# Editing a minibinder against FlhF

The target was the flagellar biosynthesis regulator FlhF from Phyllobacteriaceae, or possibly one domain of it.

Target sequence: MLNFAYLDALEDDQSSARDSERQIYQKALDLINEAECGEASIGARSEAIHFNIRMWSFFMEDLARPDNACAAEFKAGFISVGIFVLKRLQAMRNDPKLDFTAVKEINETILAGLGRENENLS

Starting minibinder: MSEFEEFKEEVKRRLAENPEARERARSLLESGRLKGAARFVRRLIADDEDSGSPQENPTYLLILIAVLINIFLQ

Backbone model:
């Protein structure tokens, strides 16, 4: 099941694109939180893992684009984070003892950064 | 050397100077407490308890998480 059509629909303009990115990360976190709930459905963990793999794969492809304006001096660091997240999510498919803590904290930190209007060093 | 690599080497050097802190950072990272590991190391490299900003910069925290992943997990 592919979620790329959802992502494509959300890239219609610049201000909508920022809102859409926040919504995508928020959805990834919502699925994680639902999977961690004491009453989580049988498929909740697999759904959270799958969505997060698709989201991070898309994010990594976007970072690789030559027209990406991300500061080059930190792009390698962000790519390293994405590789770590994808490796962790793949390992989680086959090891139920591995939890979402690391993936969740990374997603939370990125989501906080997407509210850049409040990110100042005053 | 890139700004990221310069920062990574400084963090690596500071951790090498303090094996107890290095082990604590590694333990936090391996348990998945990435923000805790980054906050701990941020305070370590600042050398000053009063230099802590009242407001946490999420971009800086993410860069530090990336640095720690590079040091300990890659």

All structures and outcomes described here were computed, with each design judged at its predicted interface, and none was measured.

## Asn57 to Gln

Changing the binder's Asn57 to Gln was predicted to weaken binding greatly. Asn57 lay in the loop before the fourth helix and had no regular partner on the target, yet the mutant could not be placed reliably. The contacts do not explain this. Asparagine often caps the start of a helix, a job the longer glutamine does poorly, so the cost may have been structural. The starting design remained the parent sequence, the best so far and the basis for the next mutant.

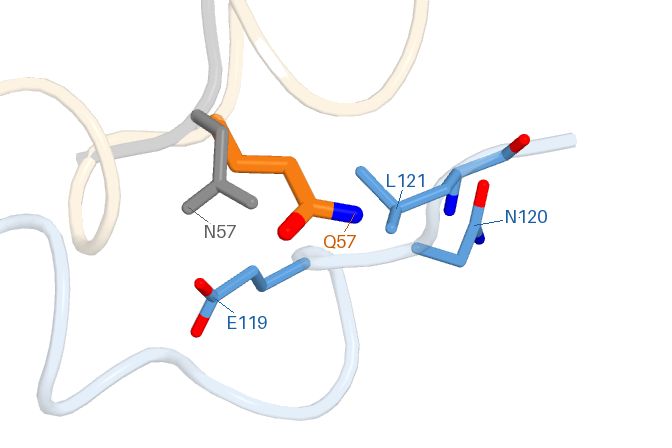
Asn57 to Gln, laid onto the parent's pose, with the old side chain in gray, the new one in orange and target residues Glu119, Asn120 and Leu121 in blue. In every panel, a dashed line is a polar contact in that particular model; the text goes by what most predictions agree on, which may be fewer bonds.

## Ile65 to Val

A large drop in affinity was expected when Ile65, in the binder's fourth helix, became Val. The isoleucine had only grazed target Ile106 and Thr109, but the valine mutant had no dependable binding mode. Its particular shape may have mattered more than those light contacts suggested. The edit was discarded.

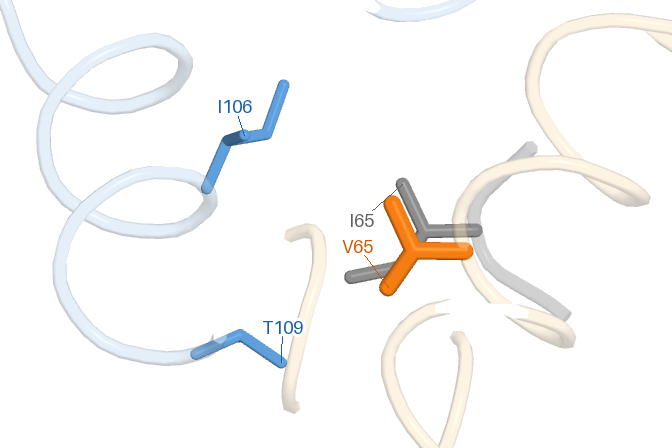
Ile65 to Val, beside target Ile106 and Thr109.

## Ala66 to Ile

Ala66 to Ile, also in the fourth helix, was predicted to weaken binding severely. The alanine had rested against target Gly77, and the mutant's position on the target was uncertain. Glycine lets a neighboring helix approach closely, and a branched side chain probably left too little room for that approach. Ala66 was retained.

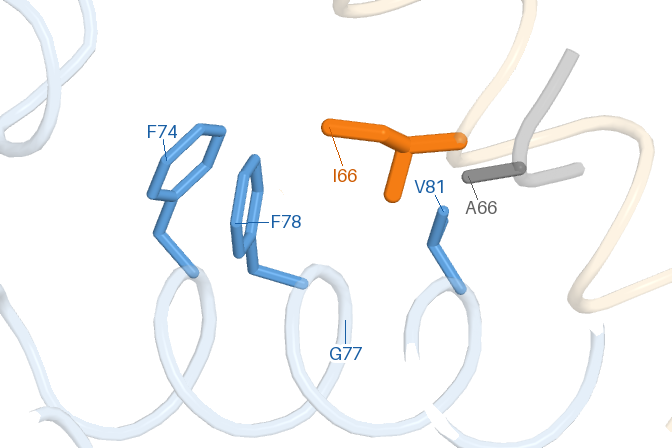
Ala66 to Ile, among target Phe74, Gly77, Phe78 and Val81.

## Leu34 to Ala, Ala66 to Thr and Asn70 to Tyr

This mutant combined Leu34 to Ala, Ala66 to Thr and Asn70 to Tyr, and its expected affinity was much reduced. In the parent sequence, Leu34 of the third helix lay against target Ala102 and Ile106, with a backbone hydrogen bond to Glu105. Ala66 faced target Gly77, and Asn70 hydrogen-bonded to target Ser80.

No trustworthy complex emerged. Lost hydrophobic surface at position 34, branching at 66 or a bulky ring at 70 could each have contributed. None of the edits was kept.

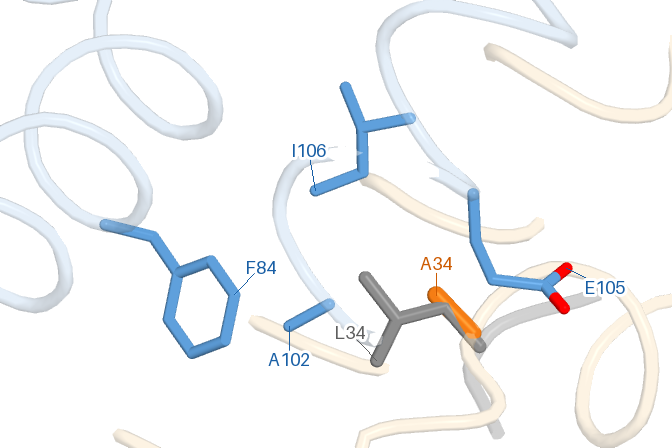
Leu34 to Ala, near target Phe84, Ala102, Glu105 and Ile106.

## Pro58 to Arg

Replacing Pro58 with Arg was expected to reduce affinity sharply. At the start of the binder's fourth helix, the proline had nestled against target Ala112 and Gly113. With arginine, the model found no convincing arrangement. A compact, rigid ring plausibly suited these small residues better than a long, charged chain, so far as shape explains it. The parent sequence stood.

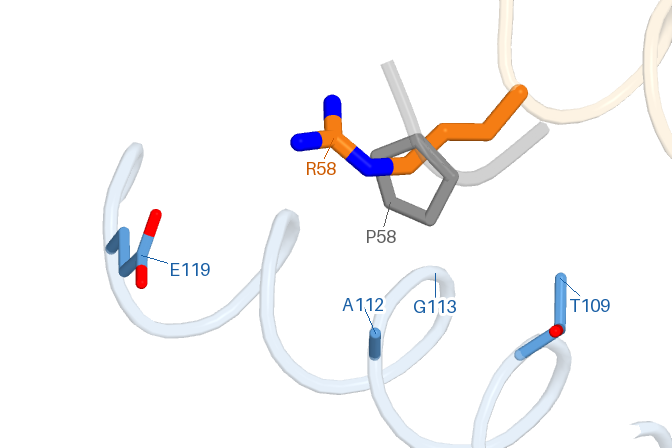
Pro58 to Arg, near target Thr109, Ala112, Gly113 and Glu119.

## Arg33 to Asp, Thr59 to Ala and Asn70 to Glu

Together, Arg33 to Asp, Thr59 to Ala and Asn70 to Glu were predicted to weaken binding by a wide margin. Arg33, in a binder loop, had brushed target Thr101 and Glu105. Thr59, in the fourth helix, had no lasting contact, while Asn70 supplied the hydrogen bond to target Ser80.

The mutant could not be docked with confidence. Aspartate may have been repelled by target Glu105, and glutamate lacks the donor group of an amide, but these effects could not be separated. The edits were dropped.

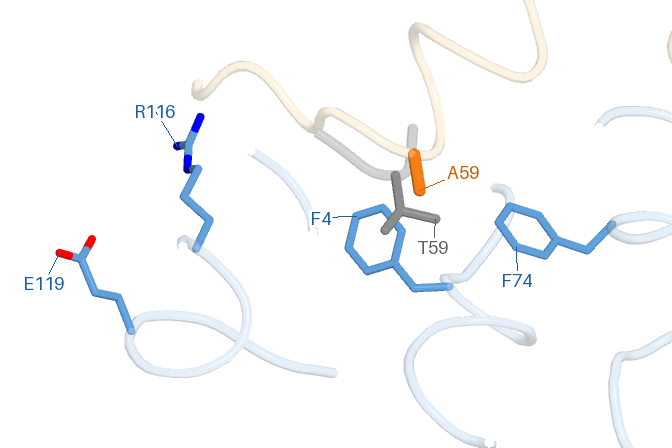
Thr59 to Ala, with target Phe4, Phe74, Arg116 and Glu119.

## Leu34 to Phe and Gln55 to Pro

Pairing Leu34 to Phe with Gln55 to Pro reduced the expected affinity. Phe34 preserved the leucine's contacts with target Ala102, Ile106 and Glu105, and also reached target Phe84. Binder position 55, in a loop, stayed clear of the target with either residue. The added aromatic contact does not account for a loss. Proline may have constrained the loop unfavorably, though neither edit was tested alone. The parent sequence was unchanged.

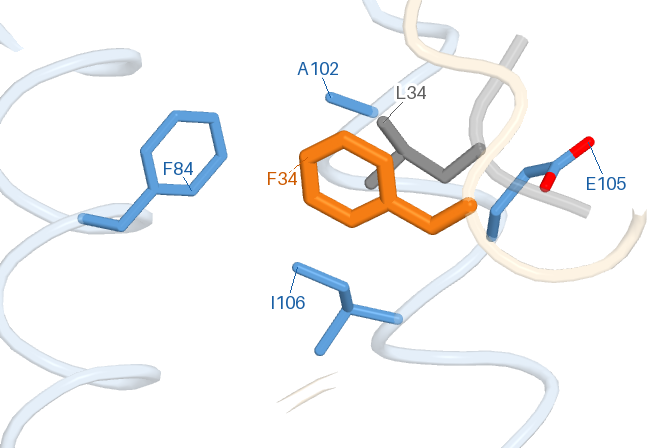
Leu34 to Phe, facing target Phe84, Ala102, Glu105 and Ile106.

## Thr59 to Phe and Gln74 to Asn

With Thr59 changed to Phe and Gln74 to Asn, predicted binding was essentially unchanged. The new ring only skimmed target Phe74 and Phe78, which the threonine had not engaged. At the binder's C-terminus, the shorter Asn74 lost the glutamine's hydrogen bond to the backbone of target Ser80. Either both changes mattered little or they offset each other. Neither was carried forward.

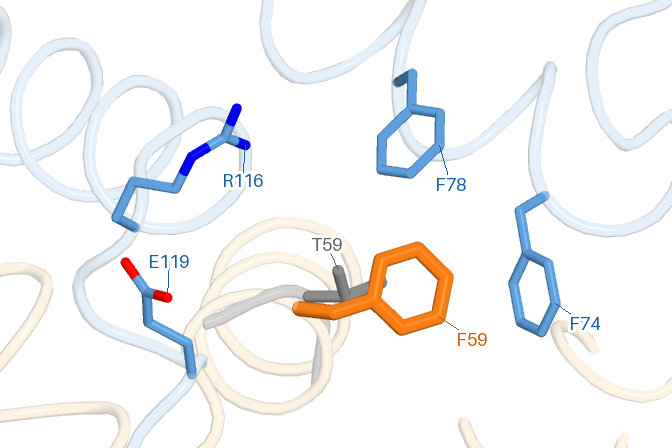
Thr59 to Phe, near target Phe74, Phe78, Arg116 and Glu119.

## Leu73 to Gly

Leu73 to Gly was expected to leave affinity about where it was. The leucine, in the binder's tail, had leaned on target Phe84, and glycine gave up that contact. The interaction was apparently dispensable, perhaps because binder Ile69 also covered Phe84 in the parent sequence. With no gain predicted, Leu73 stayed.

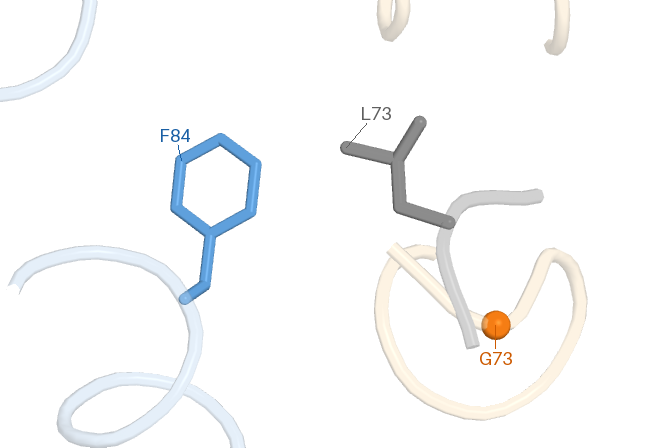
Leu73 to Gly, beside target Phe84.

## Phe4 to Met, Leu34 to Phe and Asn70 to Gln

The mutant carrying Phe4 to Met, Leu34 to Phe and Asn70 to Gln was predicted to strengthen binding. In the binder's first helix, Met4 touched target Glu73 and Phe74, whereas Phe4 had covered Phe74 and Gly77. The neighboring binder Glu3 no longer pressed against Glu73. Phe34 again added target Phe84 to the leucine's contacts, and Gln70 kept the hydrogen bond to target Ser80 while also lying against that residue.

The larger ring and longer amide may have filled the interface better, but no single edit could be credited, particularly since Phe34 had also appeared in a mutant with weaker predicted binding. This mutant became the parent sequence.

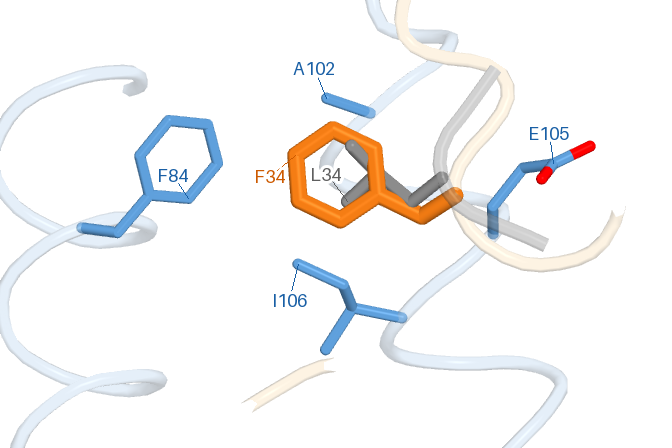
Leu34 to Phe, shown with target Phe84, Ala102, Glu105 and Ile106.

## Phe40 to Leu

On its own, Phe40 to Leu was expected to enhance affinity. Neither residue at this position in the binder's third helix made a persistent contact with the target, so the interface offers no direct explanation. Leucine may have helped the binder's helices settle against one another. The edit joined the parent sequence.

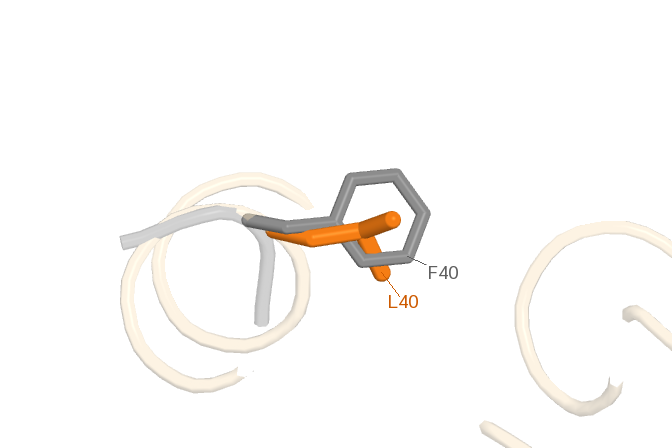
Phe40 to Leu, with no target residue close enough to be drawn.

## Lys35 to Ser and Gln70 to Arg

Lys35 to Ser, made with Gln70 to Arg, was predicted to weaken binding substantially. Lys35, in the binder's third helix, had formed a salt bridge with target Glu108 and met Glu105 through close contact and a backbone hydrogen bond. Gln70 had engaged target Ser80.

The mutant's placement was unreliable. Serine could not supply the salt bridge, and arginine may have fitted poorly beside Ser80, so either edit could have been responsible. Both were rejected.

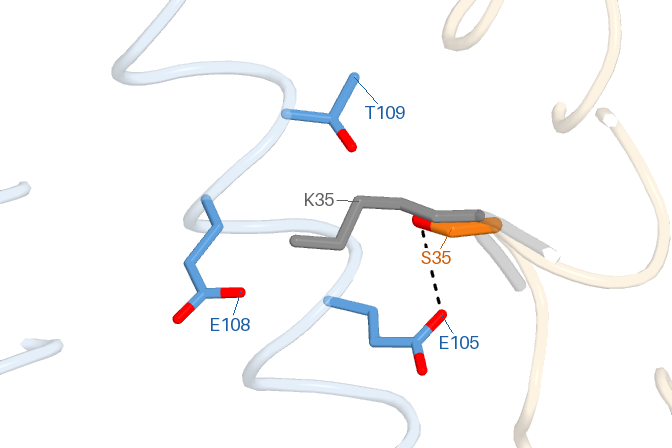
Lys35 to Ser, near target Glu105, Glu108 and Thr109.

## Arg33 to Gln, Lys35 to Tyr and Ile63 to Leu

Expected affinity fell steeply for the combination of Arg33 to Gln, Lys35 to Tyr and Ile63 to Leu. The first two edits removed positive charges near target Glu105 and Glu108, including the salt-bridging lysine. The third reshaped a fourth-helix side chain that had rested on target Phe74. No well-defined complex was obtained. Lost charge pairing was a plausible cause, although altered hydrophobic fit could have contributed. The parent sequence was kept.

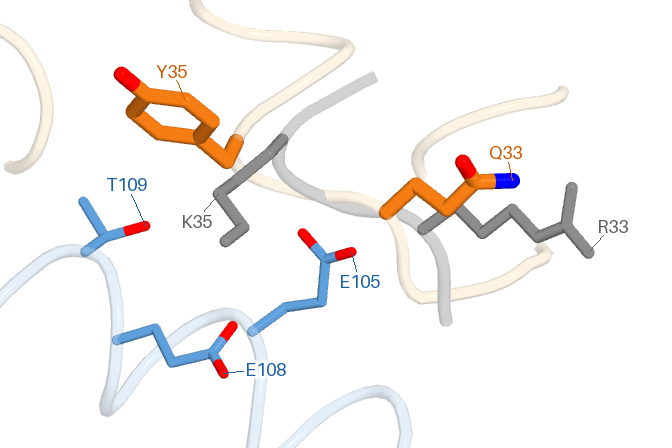
Lys35 to Tyr and Arg33 to Gln, with target Glu105, Glu108 and Thr109.

## Arg33 to Lys, Lys35 to Glu and Ile65 to Leu

Arg33 to Lys, Lys35 to Glu and Ile65 to Leu were jointly predicted to weaken binding greatly. Position 33 kept its charge near target Glu105, but position 35 now brought an acid to the site where lysine had paired with target Glu108. Ile65 had lain against target Thr109.

The model could not settle on a complex. Charge repulsion was a reasonable suspect, yet the earlier valine mutant had shown position 65 to be sensitive too. None of these edits was adopted.

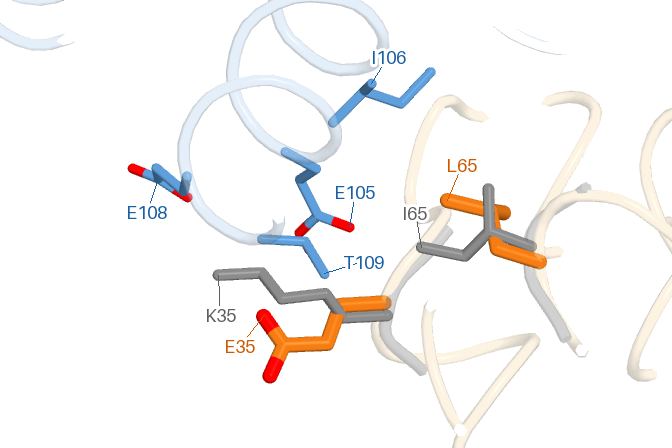
Lys35 to Glu and Ile65 to Leu, laid onto the parent's pose beside target Glu105, Ile106, Glu108 and Thr109.

## Met4 to Phe and Phe7 to Leu

Two edits in the binder's first helix, Met4 to Phe and Phe7 to Leu, were expected to enhance affinity. In the current parent sequence, Met4 contacted only target Glu73. The restored phenylalanine returned to target Phe74 and Gly77, where a flat ring could plausibly meet an aromatic neighbor and cover the surface exposed by glycine. Position 7 had no sustained target contact before or after, though an indirect contribution remained possible. Both edits were carried forward.

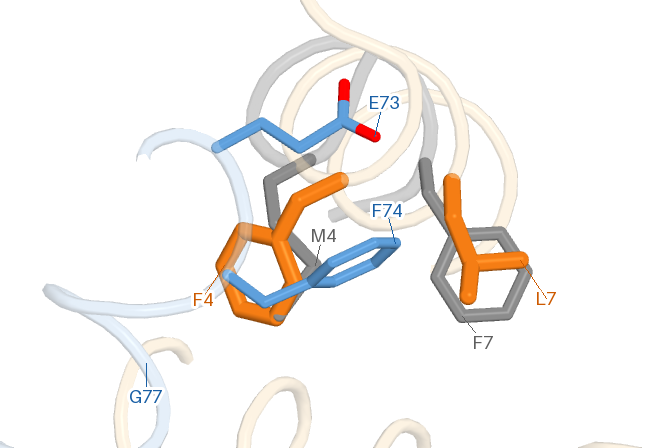
Met4 to Phe and Phe7 to Leu, with target Glu73, Phe74 and Gly77.

## Phe4 to Ile, Glu56 to Tyr and Asn57 to Ser

A mutant with Phe4 to Ile, Glu56 to Tyr and Asn57 to Ser was predicted to weaken binding markedly. Ile4 touched target Glu73 instead of Phe74 and Gly77. Elsewhere, binder Gln70 lost its snug fit against target Ser80. Loop positions 56 and 57 remained without stable target partners. Losing the ring may have been costly, but so may replacing Asn57, which had already proved sensitive. The parent sequence was retained.

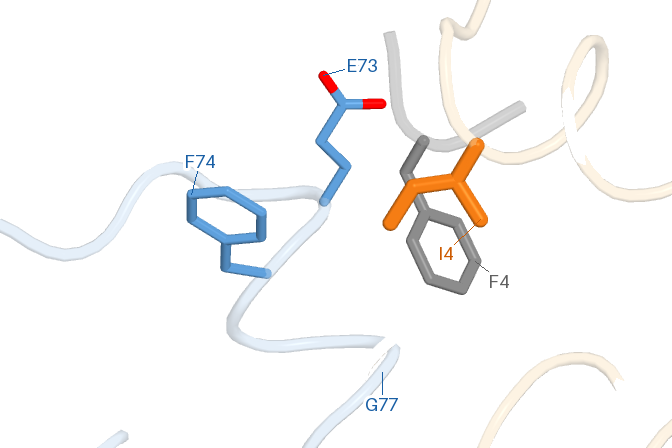
Phe4 to Ile, near target Glu73, Phe74 and Gly77.

## The resulting design

The best design overall was the parent sequence established by Met4 to Phe and Phe7 to Leu. It differed from the start by Phe7 to Leu, Leu34 to Phe, Phe40 to Leu and Asn70 to Gln. Its interface was modelled with confidence, and it was predicted to bind far more strongly than the starting minibinder.

Final sequence: MSEFEELKEEVKRRLAENPEARERARSLLESGRFKGAARLVRRLIADDEDSGSPQENPTYLLILIAVLIQIFLQ

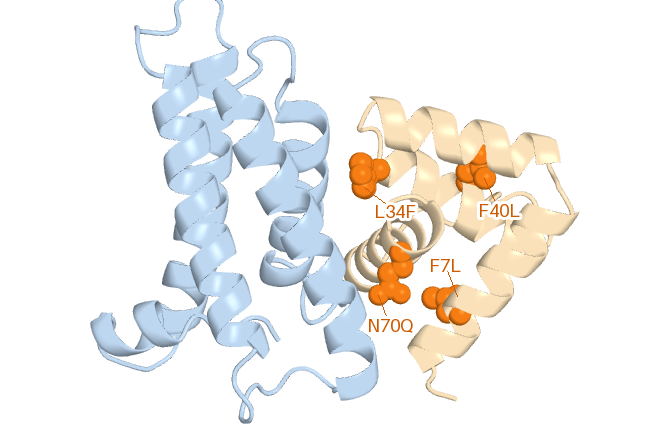
The whole final complex, with the target in pale blue, the binder in pale orange and side chains that differ from the start as orange spheres.

## What the predictions favor for FlhF

The predictions favor a largely hydrophobic helix laid across the target's helices. Binder Leu61, Leu62, Ile63, Ile65 and Ile69 together covered target Phe74, Phe78, Val81, Phe84, Thr109 and Ile110. Compact residues were preferred opposite the target's glycines, with Pro58 at Gly113 and Ala66 at Gly77.

Around that helix, the best design placed Phe4 over target Phe74 and Gly77, Phe34 against target Phe84, Ala102 and Ile106, a positive Lys35 beside target Glu108, and a neutral amide, Gln70, at target Ser80. Support for these choices came from mutants with several edits, so each is less certain individually.

The single edits argue against added bulk at positions 58 and 66, trimming Ile65, and lengthening Asn57. The combined edits caution against removing the positive charge at 35 or putting a charged or aromatic residue at 70. The tail contact of Leu73 appeared optional, whereas leucine was favored at position 40 without touching the target at all.